# Side-chain replacements in a minibinder for a bacterial ester cyclase

The target is a bacterial ester cyclase.

Target sequence: MEQFKKNKEFIIEYFAAVSGVAKSRSLMEQFATDQGLIGHVEFFEAAFPKYEVLADEITAEDNRVVVRARFKGTHQGDLAGIPATYKSVEFPFAIGYEVENNKIVNHWLIADQMSLMEQLGATPKAEAVH

Starting binder sequence: PLERFLGLVRGIIAEAGRTGIDPEELRDALDFAPFHLGIILYLIARGASDEEIDRVVDSFERLAARIRREFRSR

Backbone model:
Amino acid sequence: MEQFKKNKEFIIEYFAAVSGVAKSRSLMEQFATDQGLIGHVEFFEAAFPKYEVLADEITAEDNRVVVRARFKGTHQGDLAGIPATYKSVEFPFAIGYEVENNKIVNHWLIADQMSLMEQLGATPKAEAVH
Amino acid sequence: PLERFLGLVRGIIAEAGRTGIDPEELRDALDFAPFHLGIILYLIARGASDEEIDRVVDSFERLAARIRREFRSR
Repeated sequence: MEQFKKNKEFIIEYFAAVSGVAKSRSLMEQFATDQGLIGHVEFFEAAFPKYEVLADEITAEDNRVVVRARFKGTHQGDLAGIPATYKSVEFPFAIGYEVENNKIVNHWLIADQMSLMEQLGATPKAEAVH
Repeated sequence: PLERFLGLVRGIIAEAGRTGIDPEELRDALDFAPFHLGIILYLIARGASDEEIDRVVDSFERLAARIRREFRSR
């Protein structure tokens, strides 16, 4: 089997393993040595416990896999100083992985941050509960 | 609050130039800066109070400091 097909199958397995479950460091280390990726996952897991990552399109070439995906979660923890809103969000992102020896060793990410903020309703003038 | 955020970012970059900081440590410390900036600009555009915006800046400051401590302890 050509290596890019194996890499694609590995990323499918990774998404299936982490989507909708608590994403501990030990779980992430089963799939990744990329500390930046692990840190990003920990950052968003803290604010969106058990968030889903839903792959819409997957493309692989050589040791690189690109996924067009959706983030789906409920805002239940602090997010960069934004207190939990308890709103559910779903927004698109694209993520590229480099795969070596069945581990993610590097990544890049582009996400629709404006959609996230709009869905959270992070409005500074939201009425405070009296 | 925006000026304080920019000062924090500027300070990290200036330290890197002065000390020859590991490029990976610099990248990791600033990795979340664009995300926090996006939140800050969104809040400014929506008329947020300085206190609300300062909480985002505080969050970035703590995160960047933690990342740098963890990197240096390795």

All structures and binding effects here are computed, and none has been checked by experiment.

## D31G, F32V and E52G

With the starting binder as the template, what do D31G and F32V in helix 2 and E52G in helix 3 do?

Predicted affinity is far lower, and the template stays. Binder D31 had hydrogen-bonded to target H40, binder F32 had rested against target H40 and F43, and binder E52 had no lasting partner. The mutant cannot be placed reliably, perhaps because it loses those contacts or because glycines loosen its helices.

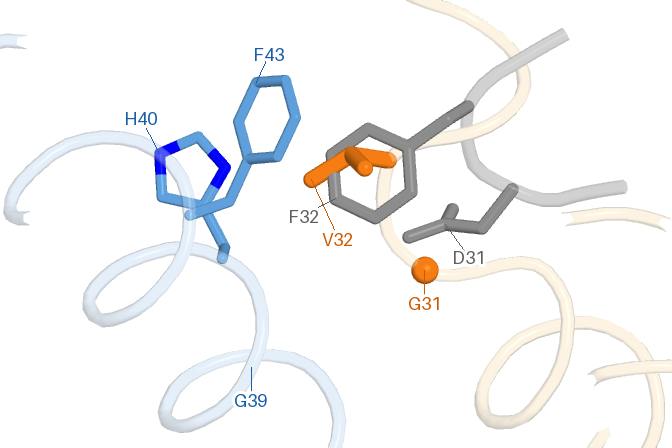
F32V and D31G near target G39, H40 and F43, with old side chains gray, new ones orange and target residues blue. Only one of the repeated predictions is pictured each time, with dashes for its possible hydrogen bonds; the text goes by what most predictions agree on, which may be fewer bonds.

## G47Y

What happens when G47Y puts a ring in a binder loop?

The mutant underperforms badly in silico and is dropped. The glycine only grazed target P124, and with tyrosine no convincing complex emerges. The loop may need glycine's flexibility or small size.

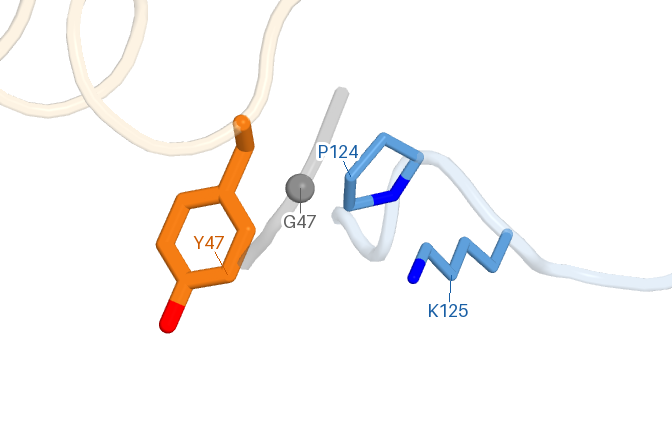
G47Y, overlaid on the template's pose, near target P124 and K125.

## I39L, R55H and L63V

How does I39L in helix 2 fare alongside R55H and L63V in helix 3?

Predicted affinity falls steeply, so none is kept. Binder I39 had lain against target I82 and M117, binder L63 against target F43, and binder R55 just within reach of target G81. The mutant's binding position is uncertain. Hydrophobic shape may matter, but no single replacement can be blamed.

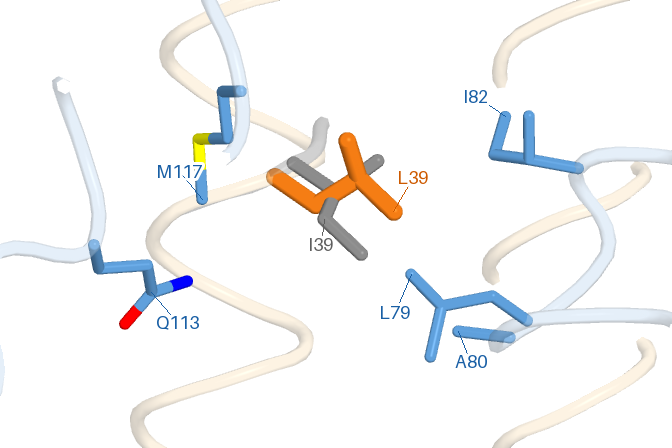
I39L among target L79, A80, I82, Q113 and M117.

## F35I and Y42R

What if helix 2 takes F35I and Y42R?

In silico, this mutant greatly underperforms the template, which remains. Binder F35 had nestled among target F43, F44, L79, A80, Q113 and L116, while binder Y42 covered target M114 and M117. Removing both rings from this largely nonpolar surface may explain why no dependable pose is found.

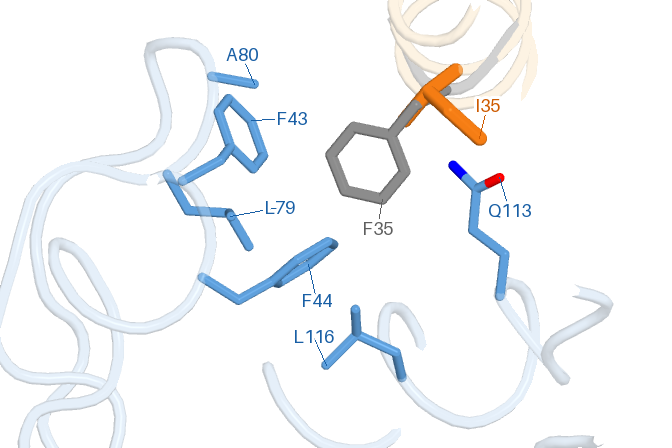
F35I, superimposed on the template's pose, with target F43, F44, L79, A80, Q113 and L116.

## F35W

How does a larger ring, F35W, do in helix 2?

Predicted affinity is lower, and phenylalanine stays. Tryptophan keeps the backbone hydrogen bond to target Q113 and much of the packing, but trades target L79 and A80 for A111. Its bulk probably fits the pocket less well.

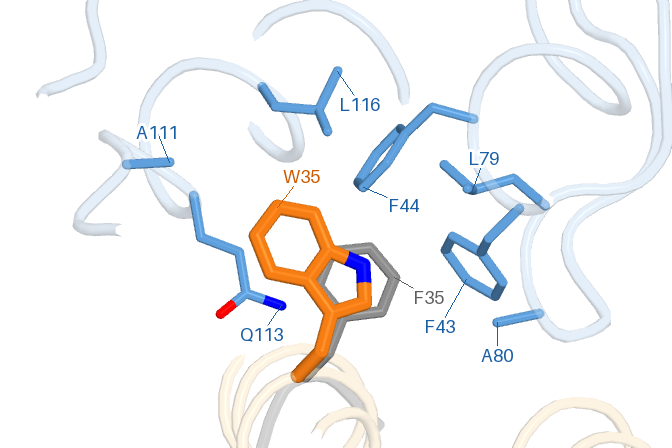
F35W amid target F43, F44, L79, A80, A111, Q113 and L116.

## L63E

What does L63E in helix 3 change?

The mutant underperforms in silico and is set aside. Leucine's contact with target F43 disappears, as does the contact between binder F32 and target H40. A charged carboxylate is likely a poor neighbor for the target's nonpolar ring.

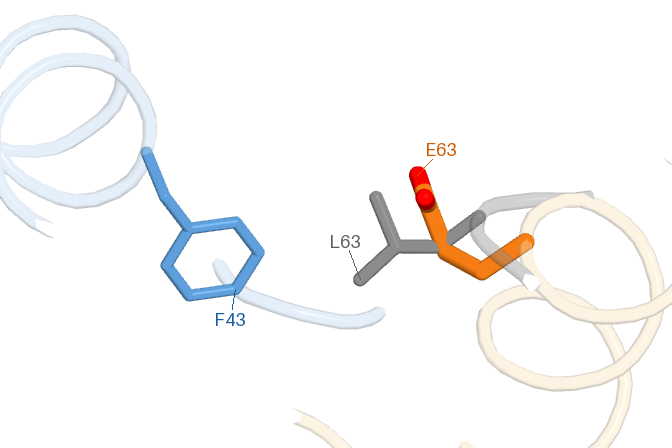
L63E beside target F43.

## F32G

What follows from F32G in helix 2?

Predicted affinity drops, leaving the template in place. Phenylalanine leaned on target H40 and F43, whereas glycine makes no lasting contact. Lost ring packing, a more flexible helix or both could be responsible.

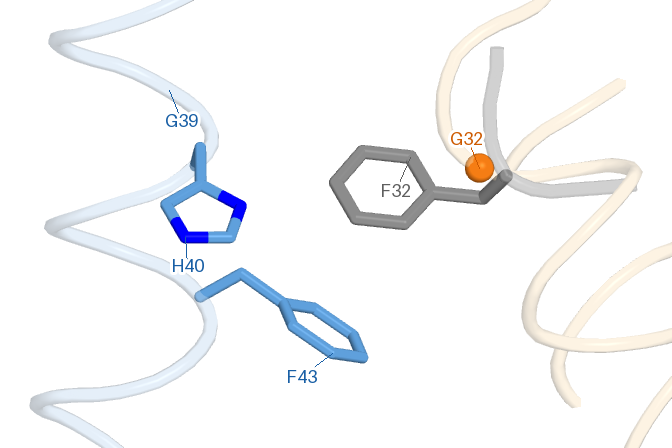
F32G with target G39, H40 and F43.

## E52A and R66E

How do E52A and R66E in helix 3 affect the design?

Predicted affinity is essentially unchanged, and neither is adopted. These positions have no steady target partner before or after, which may be why their charges can vary.

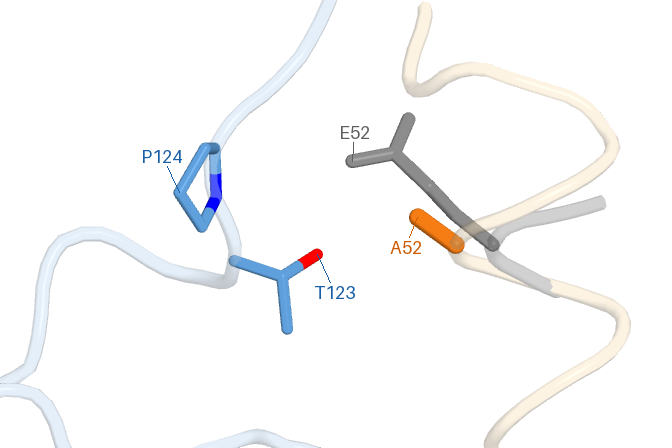
E52A with target T123 and P124.

## H36Y

What comes of H36Y in helix 2?

The mutant outperforms the template in silico and takes its place. Histidine and tyrosine both lie against target A80, so no new partner explains the gain. The larger ring may cover this nonpolar patch more fully.

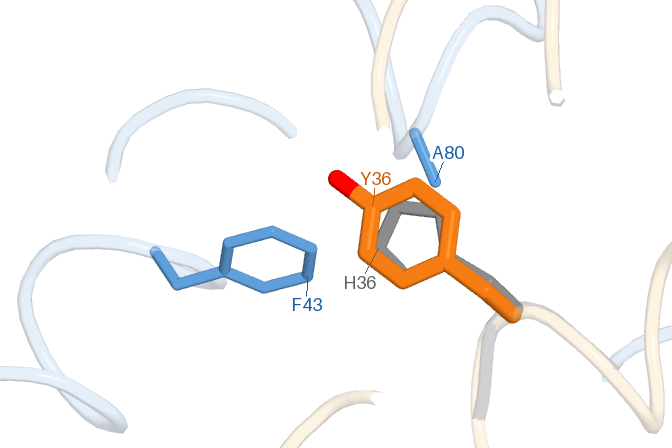
H36Y next to target F43 and A80.

## D28N and S49P

What about D28N in helix 2, paired with S49P in a loop?

Predicted affinity is higher, and both join the template. Neither position steadily engages the target in either form, so contacts do not explain the result. Proline might stiffen the loop, but its effect cannot be separated from that of D28N.

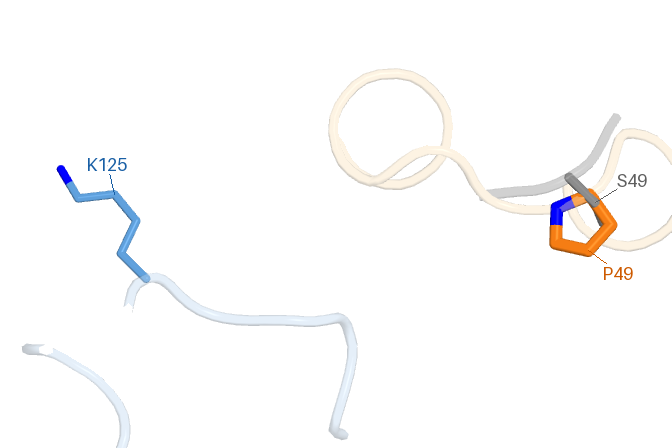
S49P with target K125.

## F35L, R55K and V56I

How does the template respond to F35L in helix 2 with R55K and V56I in helix 3?

Predicted affinity is much lower, and the mutant is discarded. Binder L35 holds on to target F43 and Q113, including the backbone hydrogen bond, but loses target F44, L79 and L116. The old binder R55 and V56 only brushed the target loop around G81; K55 still skims that glycine, while I56 presses against it. An underfilled pocket at binder position 35 is a plausible cause, though it is not isolated.

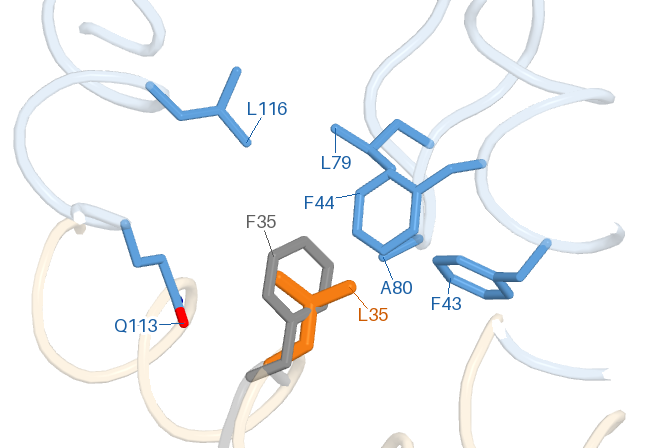
F35L among target F43, F44, L79, A80, Q113 and L116.

## Y36F, R46N and F71Y

What results from Y36F and R46N in helix 2 plus F71Y in helix 3?

The combination underperforms in silico and is not retained. Binder F36 preserves the contacts with target F43 and A80, and binder position 71 stays unengaged. Binder R46 had rested on target A122 and T123, whereas asparagine merely grazes target T123, P124 and K125.

Elsewhere, binder L63 gains contact with target F43, and binder R74 hydrogen-bonds to target Q35 but approaches the likewise positive target R25. That repulsion or the looser fit of N46 could contribute.

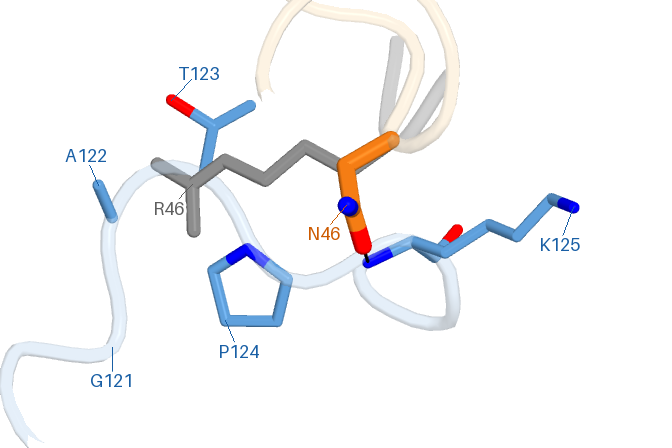
R46N beside the target stretch from G121 to K125.

## E52A

What does E52A in helix 3 do alone?

It roughly matches the template in silico and is not carried forward. Neither glutamate nor alanine holds a target contact, suggesting that this side chain matters little to the interface.

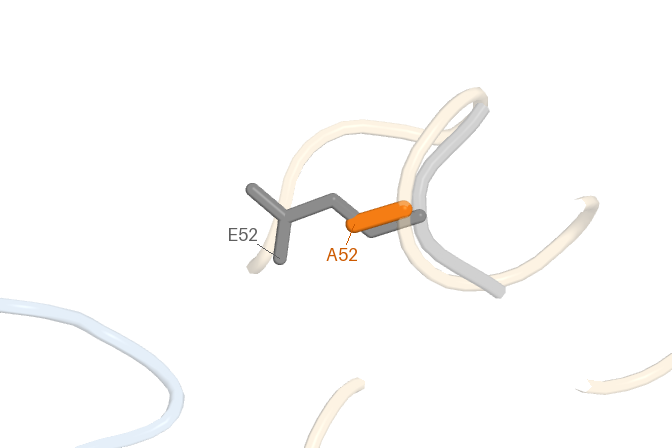
E52A, with no target residue near enough to draw.

## F35Y

What is the effect of adding a hydroxyl in helix 2 through F35Y?

Predicted affinity is sharply lower, so the template stands. Tyrosine retains target F44 and Q113 and the backbone hydrogen bond, but exchanges target F43, L79 and L116 for H40 and L109. Binder F32 also picks up target G39. The hydroxyl is probably costly to bury and may push the ring out of its hydrophobic seat.

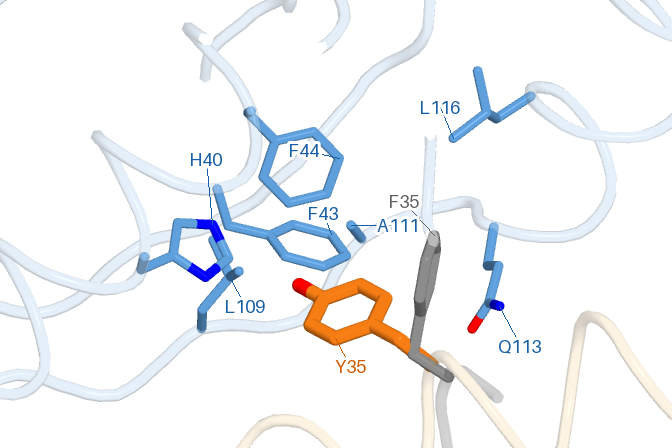
F35Y with target H40, F43, F44, L109, Q113 and L116.

## F32Y, R46L and R55Y

How do F32Y and R46L in helix 2 work with R55Y in helix 3?

This mutant underperforms by a wide margin in silico and is dropped. Binder Y32 keeps the packing against target H40 and F43 and adds hydrogen bonding to the backbone of target G39 and H40. Binder L46 loses arginine's hold on target A122 and T123. Binder position 55, formerly skimming target A80, G81 and P83, now lies against target P124 and K125. The shifts at 46 and 55 may outweigh any benefit at 32.

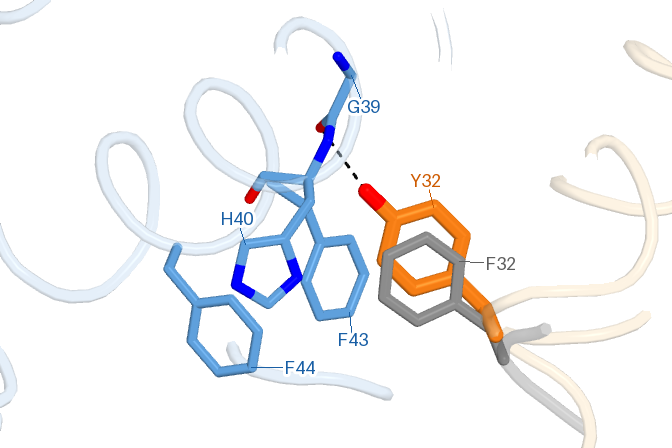
F32Y facing target G39, H40, F43 and F44.

## F32Y, P34E and R68K

And if F32Y comes with P34E in helix 2 and R68K in helix 3?

Predicted affinity is higher, making this mutant the template. Binder Y32 stays against target F43, gives up packing with target H40 and hydrogen-bonds to the backbone of target G39. Binder position 34 still only grazes target Q113, and position 68 remains without a steady partner. The new bond may help, as may removing a proline from a helix, but the credit belongs to the whole set.

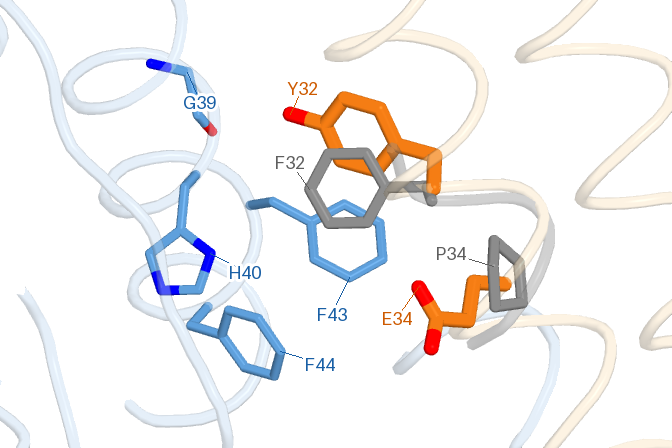
F32Y and P34E with target G39, H40, F43 and F44.

## Y36F

How does Y36F in helix 2 fare by itself?

Predicted affinity is about level, and tyrosine stays. Both rings lie against target F43 and A80, so the hydroxyl appears dispensable. This points toward R46N or F71Y as the source of the earlier loss involving Y36F, although the template has since changed.

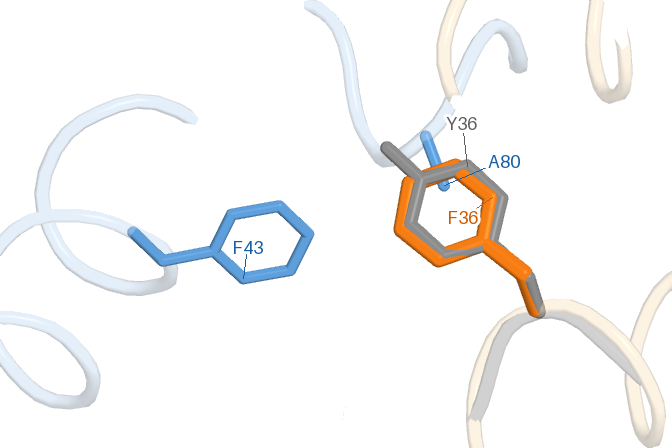
Y36F beside target F43 and A80.

## R46W, R55S and S59M

What happens with R46W in helix 2 and R55S and S59M in helix 3?

The mutant underperforms heavily in silico and is not kept. Binder R46 had hydrogen-bonded to the backbone of target G121, binder R55 had brushed target G81 and P83, and binder S59 had sat against target A80. No trustworthy complex is modeled afterward. Tryptophan or methionine might crowd the target's loops, but the cause is unresolved.

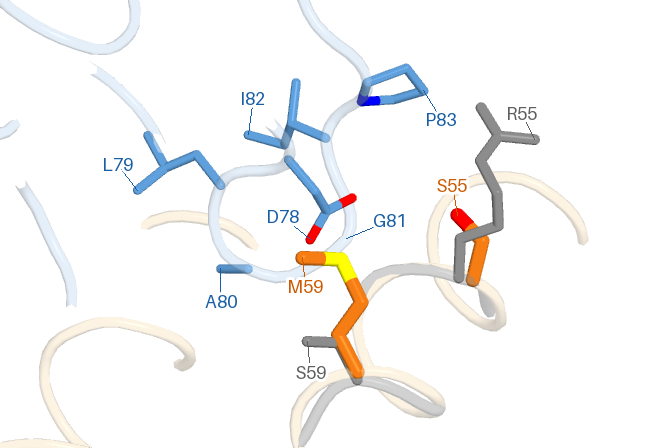
S59M and R55S, overlaid on the template's pose, along target residues D78 to P83.

## The resulting design

The best design overall carries D28N, F32Y, P34E, H36Y, S49P and R68K. Its predicted affinity is far higher than the starting binder's, and its interface is modeled with confidence.

Final binder sequence: PLERFLGLVRGIIAEAGRTGIDPEELRNALDYAEFYLGIILYLIARGAPDEEIDRVVDSFERLAARIKREFRSR

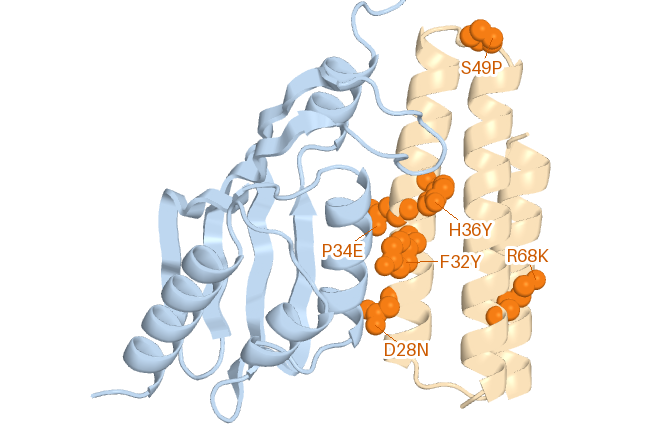
The whole final complex, with the target pale blue, the binder pale orange and side chains that differ from the start as orange spheres.

## What does this target want from a binder?

The predictions favor an aromatic, hydrophobic face on binder helix 2. At its center, F35 sits among target F43, F44, L79, Q113 and L116 and makes a backbone hydrogen bond to Q113. Binder position 32 favors a ring against target F43, with tyrosine also reaching the backbone of target G39. Binder position 36 accepts tyrosine or phenylalanine over target F43 and A80.

The best model also retains binder I39 against target I82 and M117, binder Y42 against target M114, M117 and E118, binder R46 bonded to the backbone of target G121, and the small binder S59 against target A80. These were replaced only in combinations, all unfavorable, so their individual requirements are less certain.

The predictions argue against enlarging binder F35, giving it a hydroxyl or, more tentatively, making it aliphatic. They also disfavor stripping the side chain from binder position 32, putting a negative charge at 63 and replacing the binder's loop G47 with a bulky ring.